# Fitting a helical minibinder to the loops of a plant SHSP domain

A binding site made mostly of loops poses a mixed chemical problem. Its exposed backbone groups and acidic side chains are comfortable in water and need polar partners if they are to be covered, while its proline rings and methionine side chain offer nonpolar surface. The target here, an SHSP (small heat shock protein) domain-containing protein from land plants, presents all of these within one site.

Target sequence: MATTAVDVKELANSYVFVADMPGLKHSDIKVQVENDNVLKISGERRREDAVQDGEVKYVRVERSAGKFMRKFNLPTNANLDQISAGCQDGLLTIVVPKMPPPDIYRPRTFDVNVTSGNLGQ

The binder has 70 residues and meets the target with two helices.

Starting sequence: SDEEILESFLKFIRIYIGRLSRARKRRAKAAAAGDDEAAEELLELERAFEEAIAFYYNPMMRFLRYLASQ

Here is the predicted structure of the unmutated complex.
């Protein structure tokens, strides 16, 4: 299969990737991060083992087989240490949490609009 | 606790400093290979990591100044 279908959702505290993986088990699939900013989903769809004394000659090959790979750029606020993945019913779900905002740690401040919201009132 | 709050800020800052350092190395390699498009993409990524560092560093420094004023 040249292209694996993937939906990407942004939630309040995470990014969620949902990939179609029909017929694959979690052991067939890898989820990796490259270069601190790329989510890589890869795996291999294998054909059945060859029969030793009854060599198989394929007359027609139409089923997808072989390796697949998809890459997605991650936002810089992705928490790369907390990524989780699960596979069920032919769907791979990957949850990438967001890094927590620092505003729960700052002292009280007054937000001053430099601006700009005031158009001659 | 104050110590836990400070350690949280430092943890996230250290993460982004590491990402920034690695992106800088990748950009130097791309530039040496003449891959100007990759180098420009990496420069934009470095700027985003620098902004993330400031996002945590500035509130951390305000917190430290508040503590010093007690």
């Amino acid at each position: 299969m040249a292209t694996t279908a993937v939906d990407v959702k942004e939630l309040a505290n995470s990014y969620v990737f949902v990939a179609d993986m029909p017929g694959l088990k979690h052991s067939d699939i890898k989820v990796q991060v490259e270069n601190d900013n790329v989510l890589k989903i890869s795996g291999e769809r294998r054909r059945e083992d060859a029969v030793q004394d009854g060599e198989v000659k394929y007359v027609r090959v139409e089923r997808s087989a072989g390796k697949f790979m998809r890459k997605f750029n991650l936002p810089t606020n992705a928490n790369l240490d907390q990524i989780s993945a699960g596979c069920q019913d032919g769907l791979l779900t990957i949850v990438v949490p967001k890094m927590p905002p620092p505003d729960i740690y700052r002292p009280r401040t007054f937000d001053v609009n430099v601006t700009s919201g005031n158009l001659g009132q | 606790s104050d110590e836990e709050i400070l350690e949280s800020f430092l943890k996230f800052i250290r993460i982004y400093i590491g990402r920034l350092s690695r992106a800088r190395k990748r950009r130097a390699k791309a530039a040496a290979a003449g891959d100007d498009e990759a180098a420009e993409e990496l420069l934009e990524l470095e700027r985003a990591f620098e902004e993330a560092i400031a996002f945590y560093y500035n509130p951390m420094m305000r917190f430290l100044r508040y503590l010093a004023s007690q």

All structures and changes in binding described here are computed predictions, and none has been measured. Each mutant is built on, and compared with, the running best, which at first is the starting design. Mutations are always in the binder, and target residues are identified as such.

## A30K

The A30K variant shows much poorer predicted binding. A30, in helix 1, has no lasting contact with the target, and the lysine mutant cannot be placed on the target reliably. The contacts do not explain so large a loss. Alanine stays.

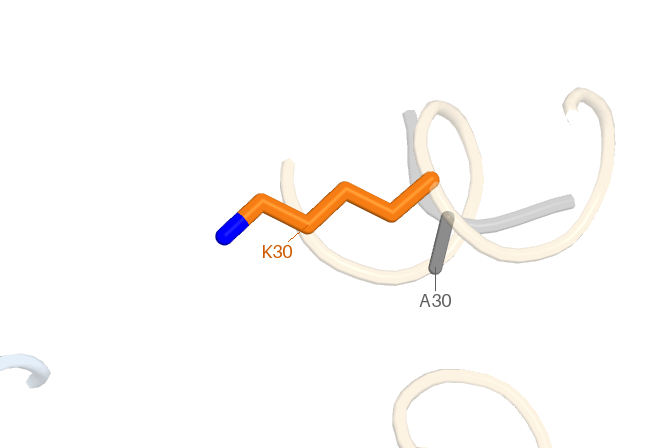
A30K laid onto the earlier design's pose, with the old side chain gray and the new one orange; target residues, blue in close-ups, are too distant to appear here. The close-ups each come from a single predicted structure, whose polar contacts are dashed; some don't hold up in repeat predictions, and the text doesn't count them.

## F55Y

With F55Y, predicted affinity for the target is maintained. Either ring at this helix 2 position rests against target P102, so the added hydroxyl appears to be tolerated. Elsewhere, binder R26 loses a hydrogen bond to target N35 at no evident cost. The mutant is not carried forward.

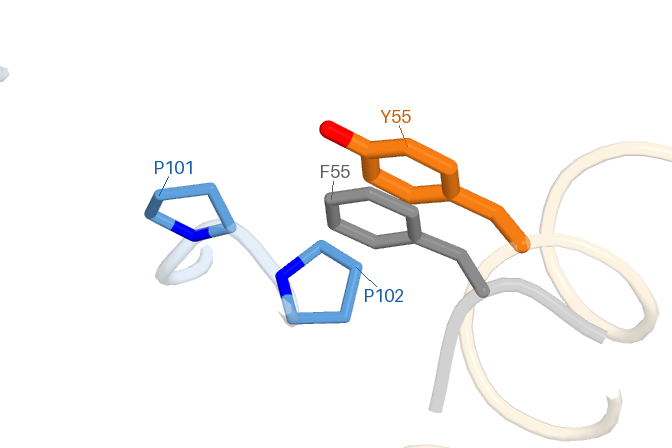
F55Y beside target P101 and P102.

## R26L+Y56W

Computed affinity after R26L+Y56W stands below that of the running best. Binder R26 lies against target N35, hydrogen bonds to its side chain and backbone, and forms a salt bridge with target D36. Binder Y56 hydrogen bonds to the backbone of target P100 and touches target P102.

Leucine has neither charge nor a side-chain donor, and tryptophan presents its donor from a larger ring at a different angle. Either mutation could be responsible, and the mutant's binding geometry is uncertain. Neither is kept.

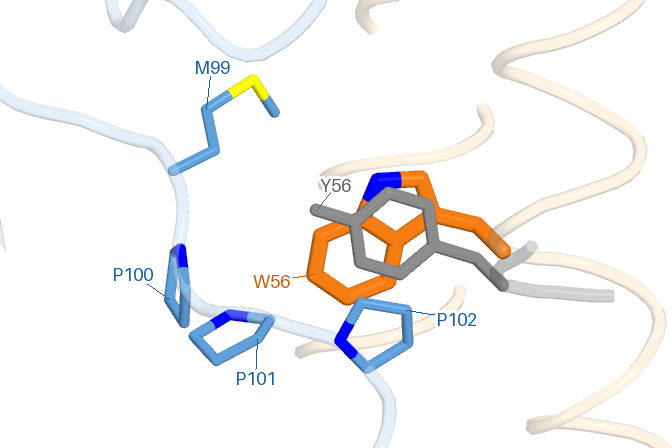
Y56W with target M99, P100, P101 and P102.

## R62H

The R62H variant shows essentially unchanged binding in the prediction. Neither arginine nor histidine holds a persistent target contact from this part of helix 2, which probably explains why a shorter, mostly neutral side chain makes so little difference. R62 is retained.

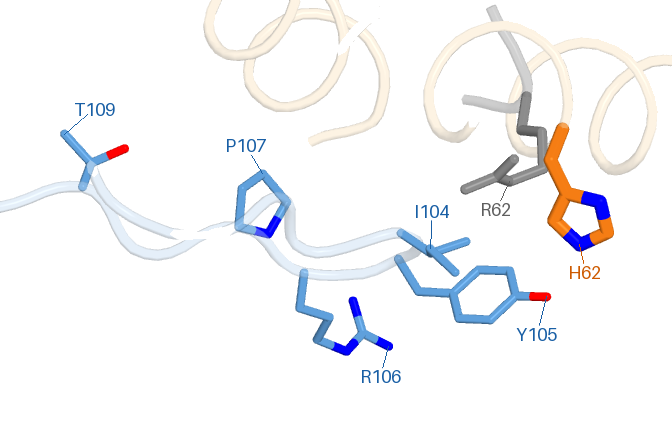
R62H with target I104, Y105, R106, P107 and T109.

## R19F+R26H

With R19F+R26H, expected affinity worsens sharply. Binder R19 lies against target D36 and L80 and hydrogen bonds to the backbone of target T76 and A78. Phenylalanine cannot supply those bonds, and histidine at position 26 lacks the reach and dependable charge with which arginine engages target N35 and D36.

No dependable model of the complex emerges, and the loss cannot be divided between the mutations. Both arginines stay.

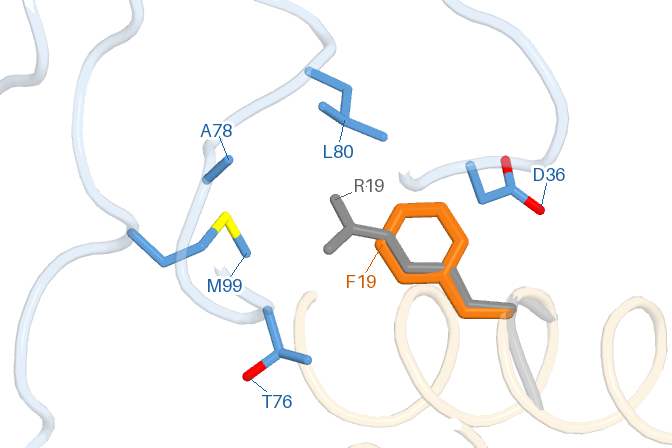
R19F laid onto the earlier design's pose, with target D36, T76, A78, L80 and M99.

## Y56D

Modelled affinity after Y56D falls below that of the running best. Aspartate has no ring to lay against target P102 and no hydroxyl to donate to the backbone of target P100. Although the mutant's placement is unresolved, the result suggests that the tyrosine contributes in its own right, and it is kept.

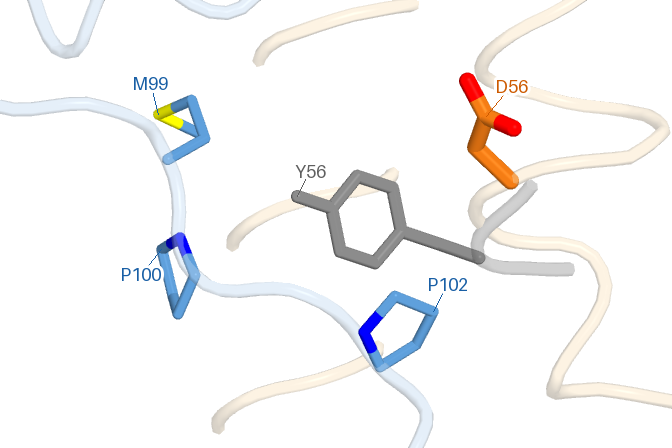
Y56D laid onto the earlier design's pose, with target M99, P100 and P102.

## F55Y+Y56M

The F55Y+Y56M variant shows much poorer predicted binding. Both original rings contact target P102, whereas the mutant has no well-defined position on the target. Because F55Y alone is neutral in this same background, suspicion falls on Y56M. Methionine is hydrophobic but lacks the flat ring and the hydroxyl that bonds to target P100, so nonpolar character alone seems insufficient. The pair is set aside.

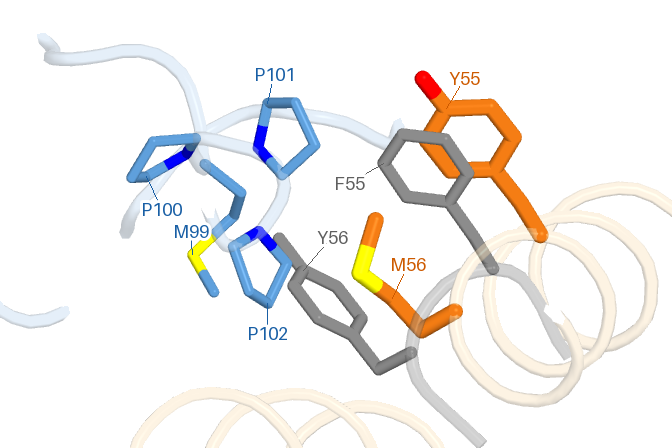
F55Y+Y56M with target M99 through P102.

## R26K+L45E

With R26K+L45E, computed affinity worsens greatly. Lysine preserves the positive charge near target D36, but its single amino group may not reproduce arginine's bonding to target N35. Glutamate replaces a leucine that rests on target N37, bringing negative charge toward an already acidic loop. Either explanation is plausible, but the mutations come together and the modelled complex is unreliable. The starting design remains the running best.

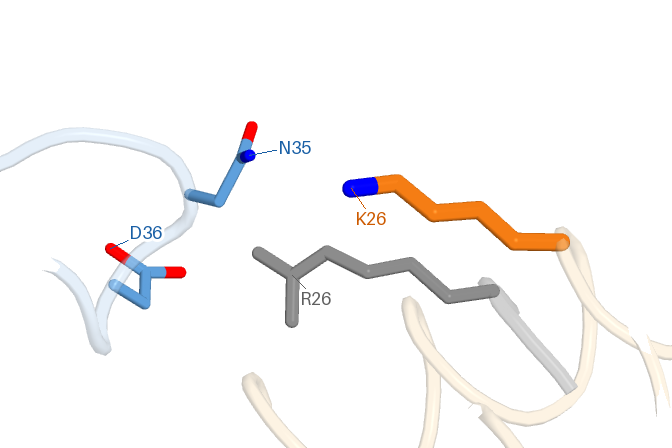
R26K with target N35 and D36.

## I5R

Predicted affinity after I5R stands above that of the running best. Near the beginning of helix 1, isoleucine leans on target Y105. Arginine instead lies along target D103 and forms a salt bridge with it. The gain probably arises because a long, positive side chain can pair with a carboxylate that isoleucine leaves unused. I5R is carried forward.

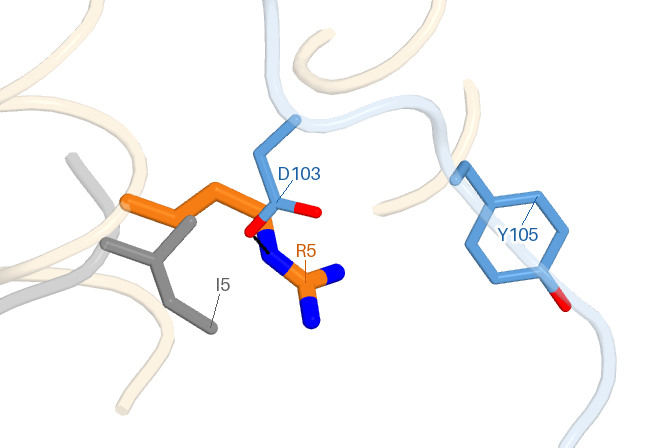
I5R with target D103 and Y105.

## A48G

The A48G variant shows about the same computed binding. The alanine methyl group in helix 2 touches target T76, and glycine leaves only a glancing contact. Elsewhere, binder R19 loses its hydrogen bond to the backbone of target T76, and binder R26 loses a hydrogen bond to target N35 and its salt bridge with target D36. That these losses leave the outcome level is a caution against judging by contacts alone. The running best is unchanged.

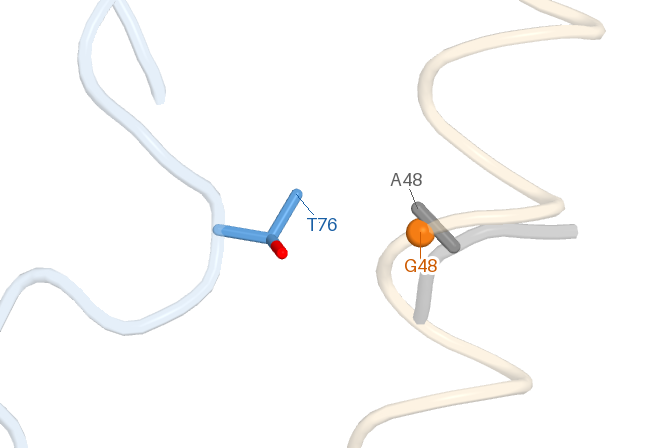
A48G beside target T76.

## R19H

With R19H, modelled affinity worsens severely, and the binder's placement becomes uncertain. Histidine can form hydrogen bonds, but it is short and largely uncharged. It probably cannot span the distance to the backbone of target T76 and A78 or complement target D36 as arginine does. R19 stays.

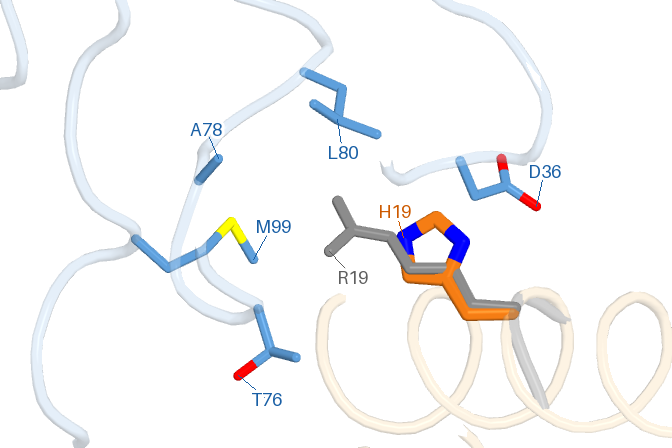
R19H laid onto the earlier design's pose, with target D36, T76, A78, L80 and M99.

## R19F

Expected affinity after R19F stands far below that of the running best, so this mutation is damaging even without R26H. A phenyl ring might in principle replace arginine's contact with target L80, but it offers nothing to the nearby backbone or to target D36, and no convincing complex results. Taken with R19H, this suggests that position 19 needs arginine's combination of length, charge and donors. The mutation is dropped.

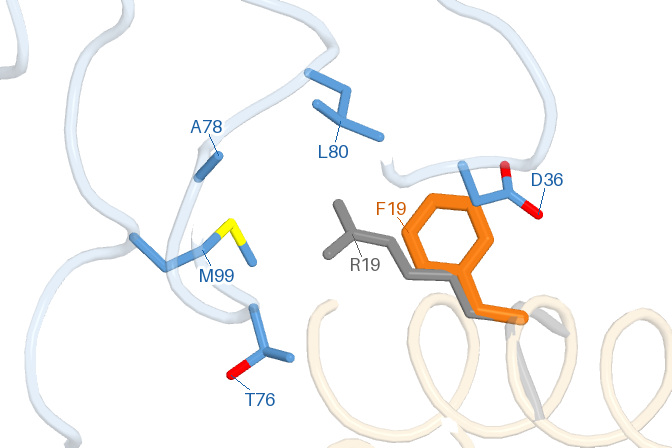
R19F superimposed on the earlier design's pose, among target D36, T76, A78, L80 and M99.

## I15M

The I15M variant shows poorer predicted binding. Both side chains reach from helix 1 to target M99, although in the mutant binder R5 no longer lies closely against target D103. Branched isoleucine may give a firmer surface than flexible methionine, but the local contacts do not settle the cause. I15 is retained.

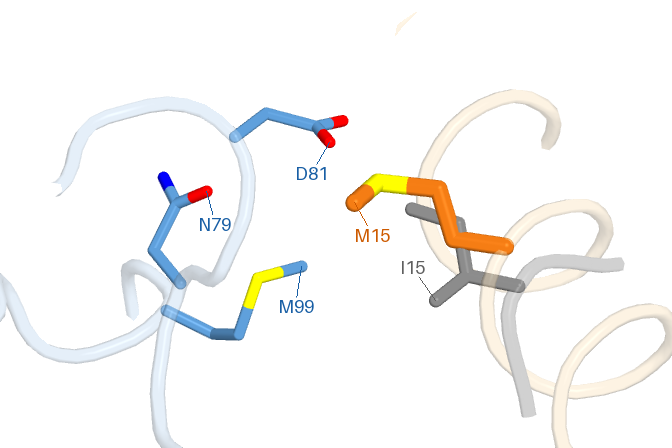
I15M with target N79, D81 and M99.

## A52M+F55Y

With A52M+F55Y, computed affinity improves. A52 makes no sustained contact, whereas the longer methionine reaches from helix 2 to target N77. Y55 keeps the ring contact with target P102 and extends it to target P101. Binder R26 gives up a hydrogen bond to target N35.

Broader packing by helix 2 probably accounts for the gain. The earlier neutral result for F55Y points toward methionine, but that mutant lacked R5 and A52M is not tested alone, so the credit belongs to the pair. Both mutations join I5R in the running best.

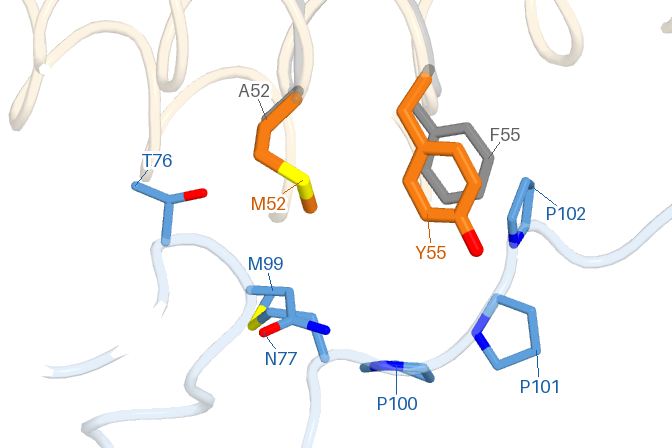
A52M+F55Y with target T76, N77 and M99 through P102.

## F49D

Predicted affinity after F49D stands far below that of the running best. F49, in helix 2, covers target T76 with its ring. Aspartate removes that broad nonpolar surface and introduces a charge that is probably costly to withdraw from water, perhaps more so with target D36 nearby. The mutant cannot be positioned with any certainty, and F49 stays.

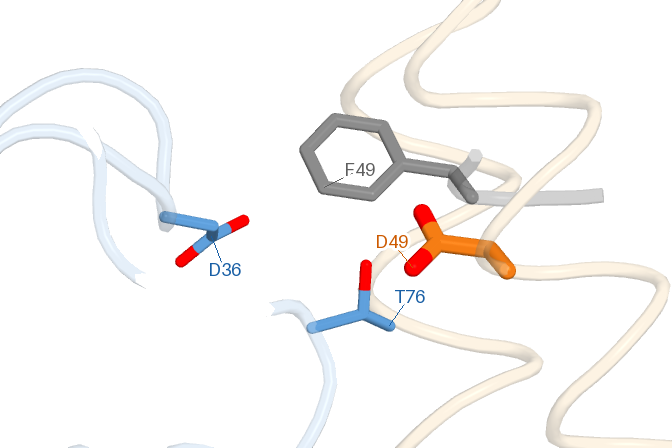
F49D with target D36 and T76.

## Y16L

The Y16L variant shows much poorer modelled binding. From helix 1, Y16 hydrogen bonds to the backbone of target T76 while resting against target M99. Leucine is shorter and has no hydroxyl, so it cannot make that bond and may also pack less well. This remains an inference, since the mutant yields no trustworthy arrangement of the complex. Tyrosine is kept.

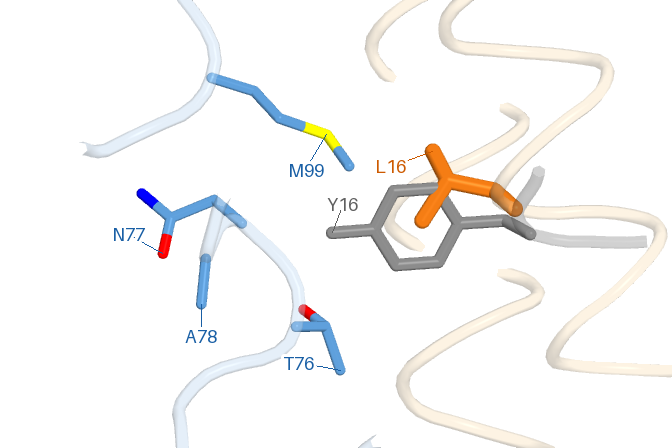
Y16L with target T76, N77, A78 and M99.

## L43E

With L43E, expected affinity is maintained. Neither side chain at this helix 2 position engages the target consistently. The contrast with F49D suggests that the cost of replacing a hydrophobic residue with an acid depends on whether it faces the target. L43E is not carried forward.

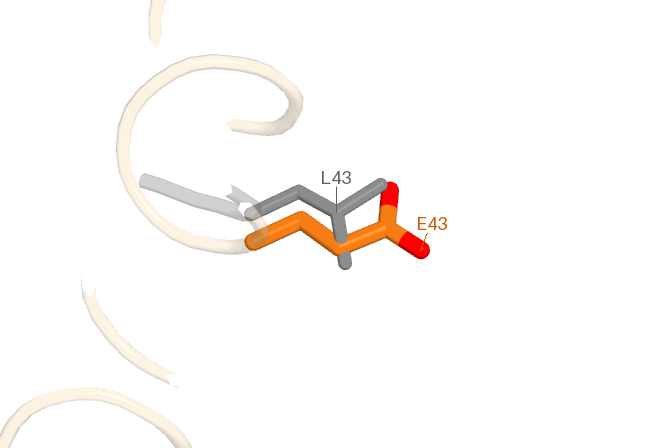
L43E, with no target residue near enough to be drawn.

## A48G in the I5R+A52M+F55Y background

Computed affinity after A48G now stands far above that of the running best. As before, removing the methyl group leaves little contact with target T76. This time, however, binder M52 gains a contact with target M99.

Glycine usually destabilizes a helix, but here the space or flexibility it provides may let M52, one turn away, settle further against the target. That would also explain why A48G is neutral when position 52 is alanine. The mutation is carried forward.

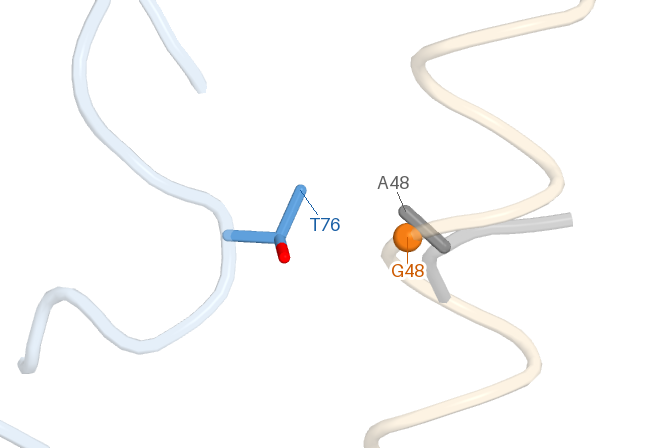
A48G with target T76.

## P59T

The P59T variant shows much poorer predicted binding. Threonine still touches target P102, as proline does, but binder Y55 loses target P101, and binder R5 loses both its packing and its salt bridge with target D103. Proline restricts the backbone and often bends a helix, so P59 may shape helix 2 in a way that aligns other contacts along this target loop. Proline is retained.

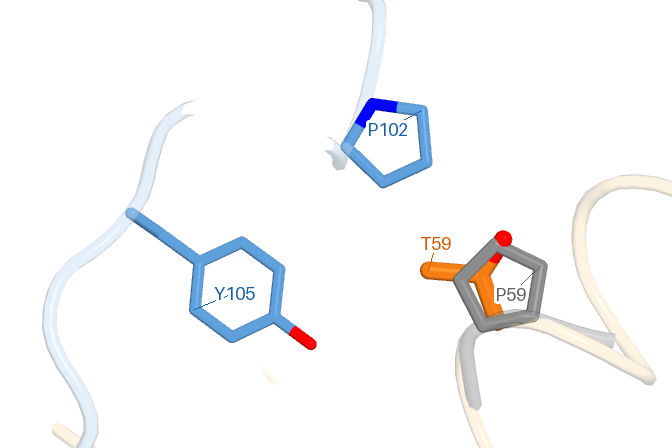
P59T with target P102 and Y105, the old binder laid onto the new pose.

## I5R+A48G+A52M+F55Y

The best design overall carries I5R+A48G+A52M+F55Y. It is predicted to bind far better than the starting design, and its interface is modelled with confidence.

Final sequence: SDEERLESFLKFIRIYIGRLSRARKRRAKAAAAGDDEAAEELLELERGFEEMIAYYYNPMMRFLRYLASQ

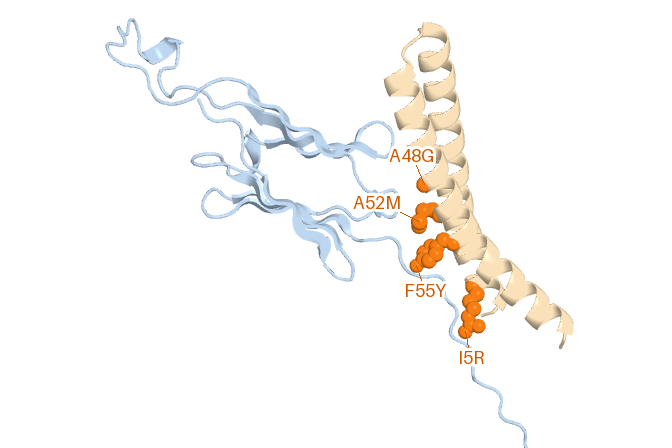
The whole final complex, with the target pale blue, the binder pale orange and the side chains that differ from the start shown as orange spheres.

## What this target asks of a binder

The predictions favor arginines along helix 1, facing the target's acidic loops. In the final model, binder R5 forms a salt bridge with target D103 and a hydrogen bond to the backbone of target Y105. Binder R22 pairs with target D36, and binder R26 bonds to the backbone of target N35. Binder R19 lies against target D36 and L80. It tolerates neither replacement tried, although its original backbone hydrogen bonds are absent from the final model.

Where the target exposes backbone beside nonpolar surface, tyrosine is favored, probably because it serves both. Binder Y16 bonds to target T76 and binder Y56 to target P100, and each also contacts target M99. Around them, the rings of binder F9, F12 and Y55 cover the target stretch from M99 to P102, while binder F49 and L45 meet target T76 and N37, respectively. Shape appears to matter too: the predictions prefer methionine at 52 combined with glycine at 48, proline at 59, and isoleucine over methionine at 15.

The changes they disfavor are histidine or phenylalanine at 19, aspartate at 49 or 56, nonaromatic replacements for Y16 or Y56, threonine at 59 and, for reasons the contacts do not reveal, lysine at 30. Positions 43 and 62, which make no lasting target contact, accept the substitutions tried with little change in predicted binding.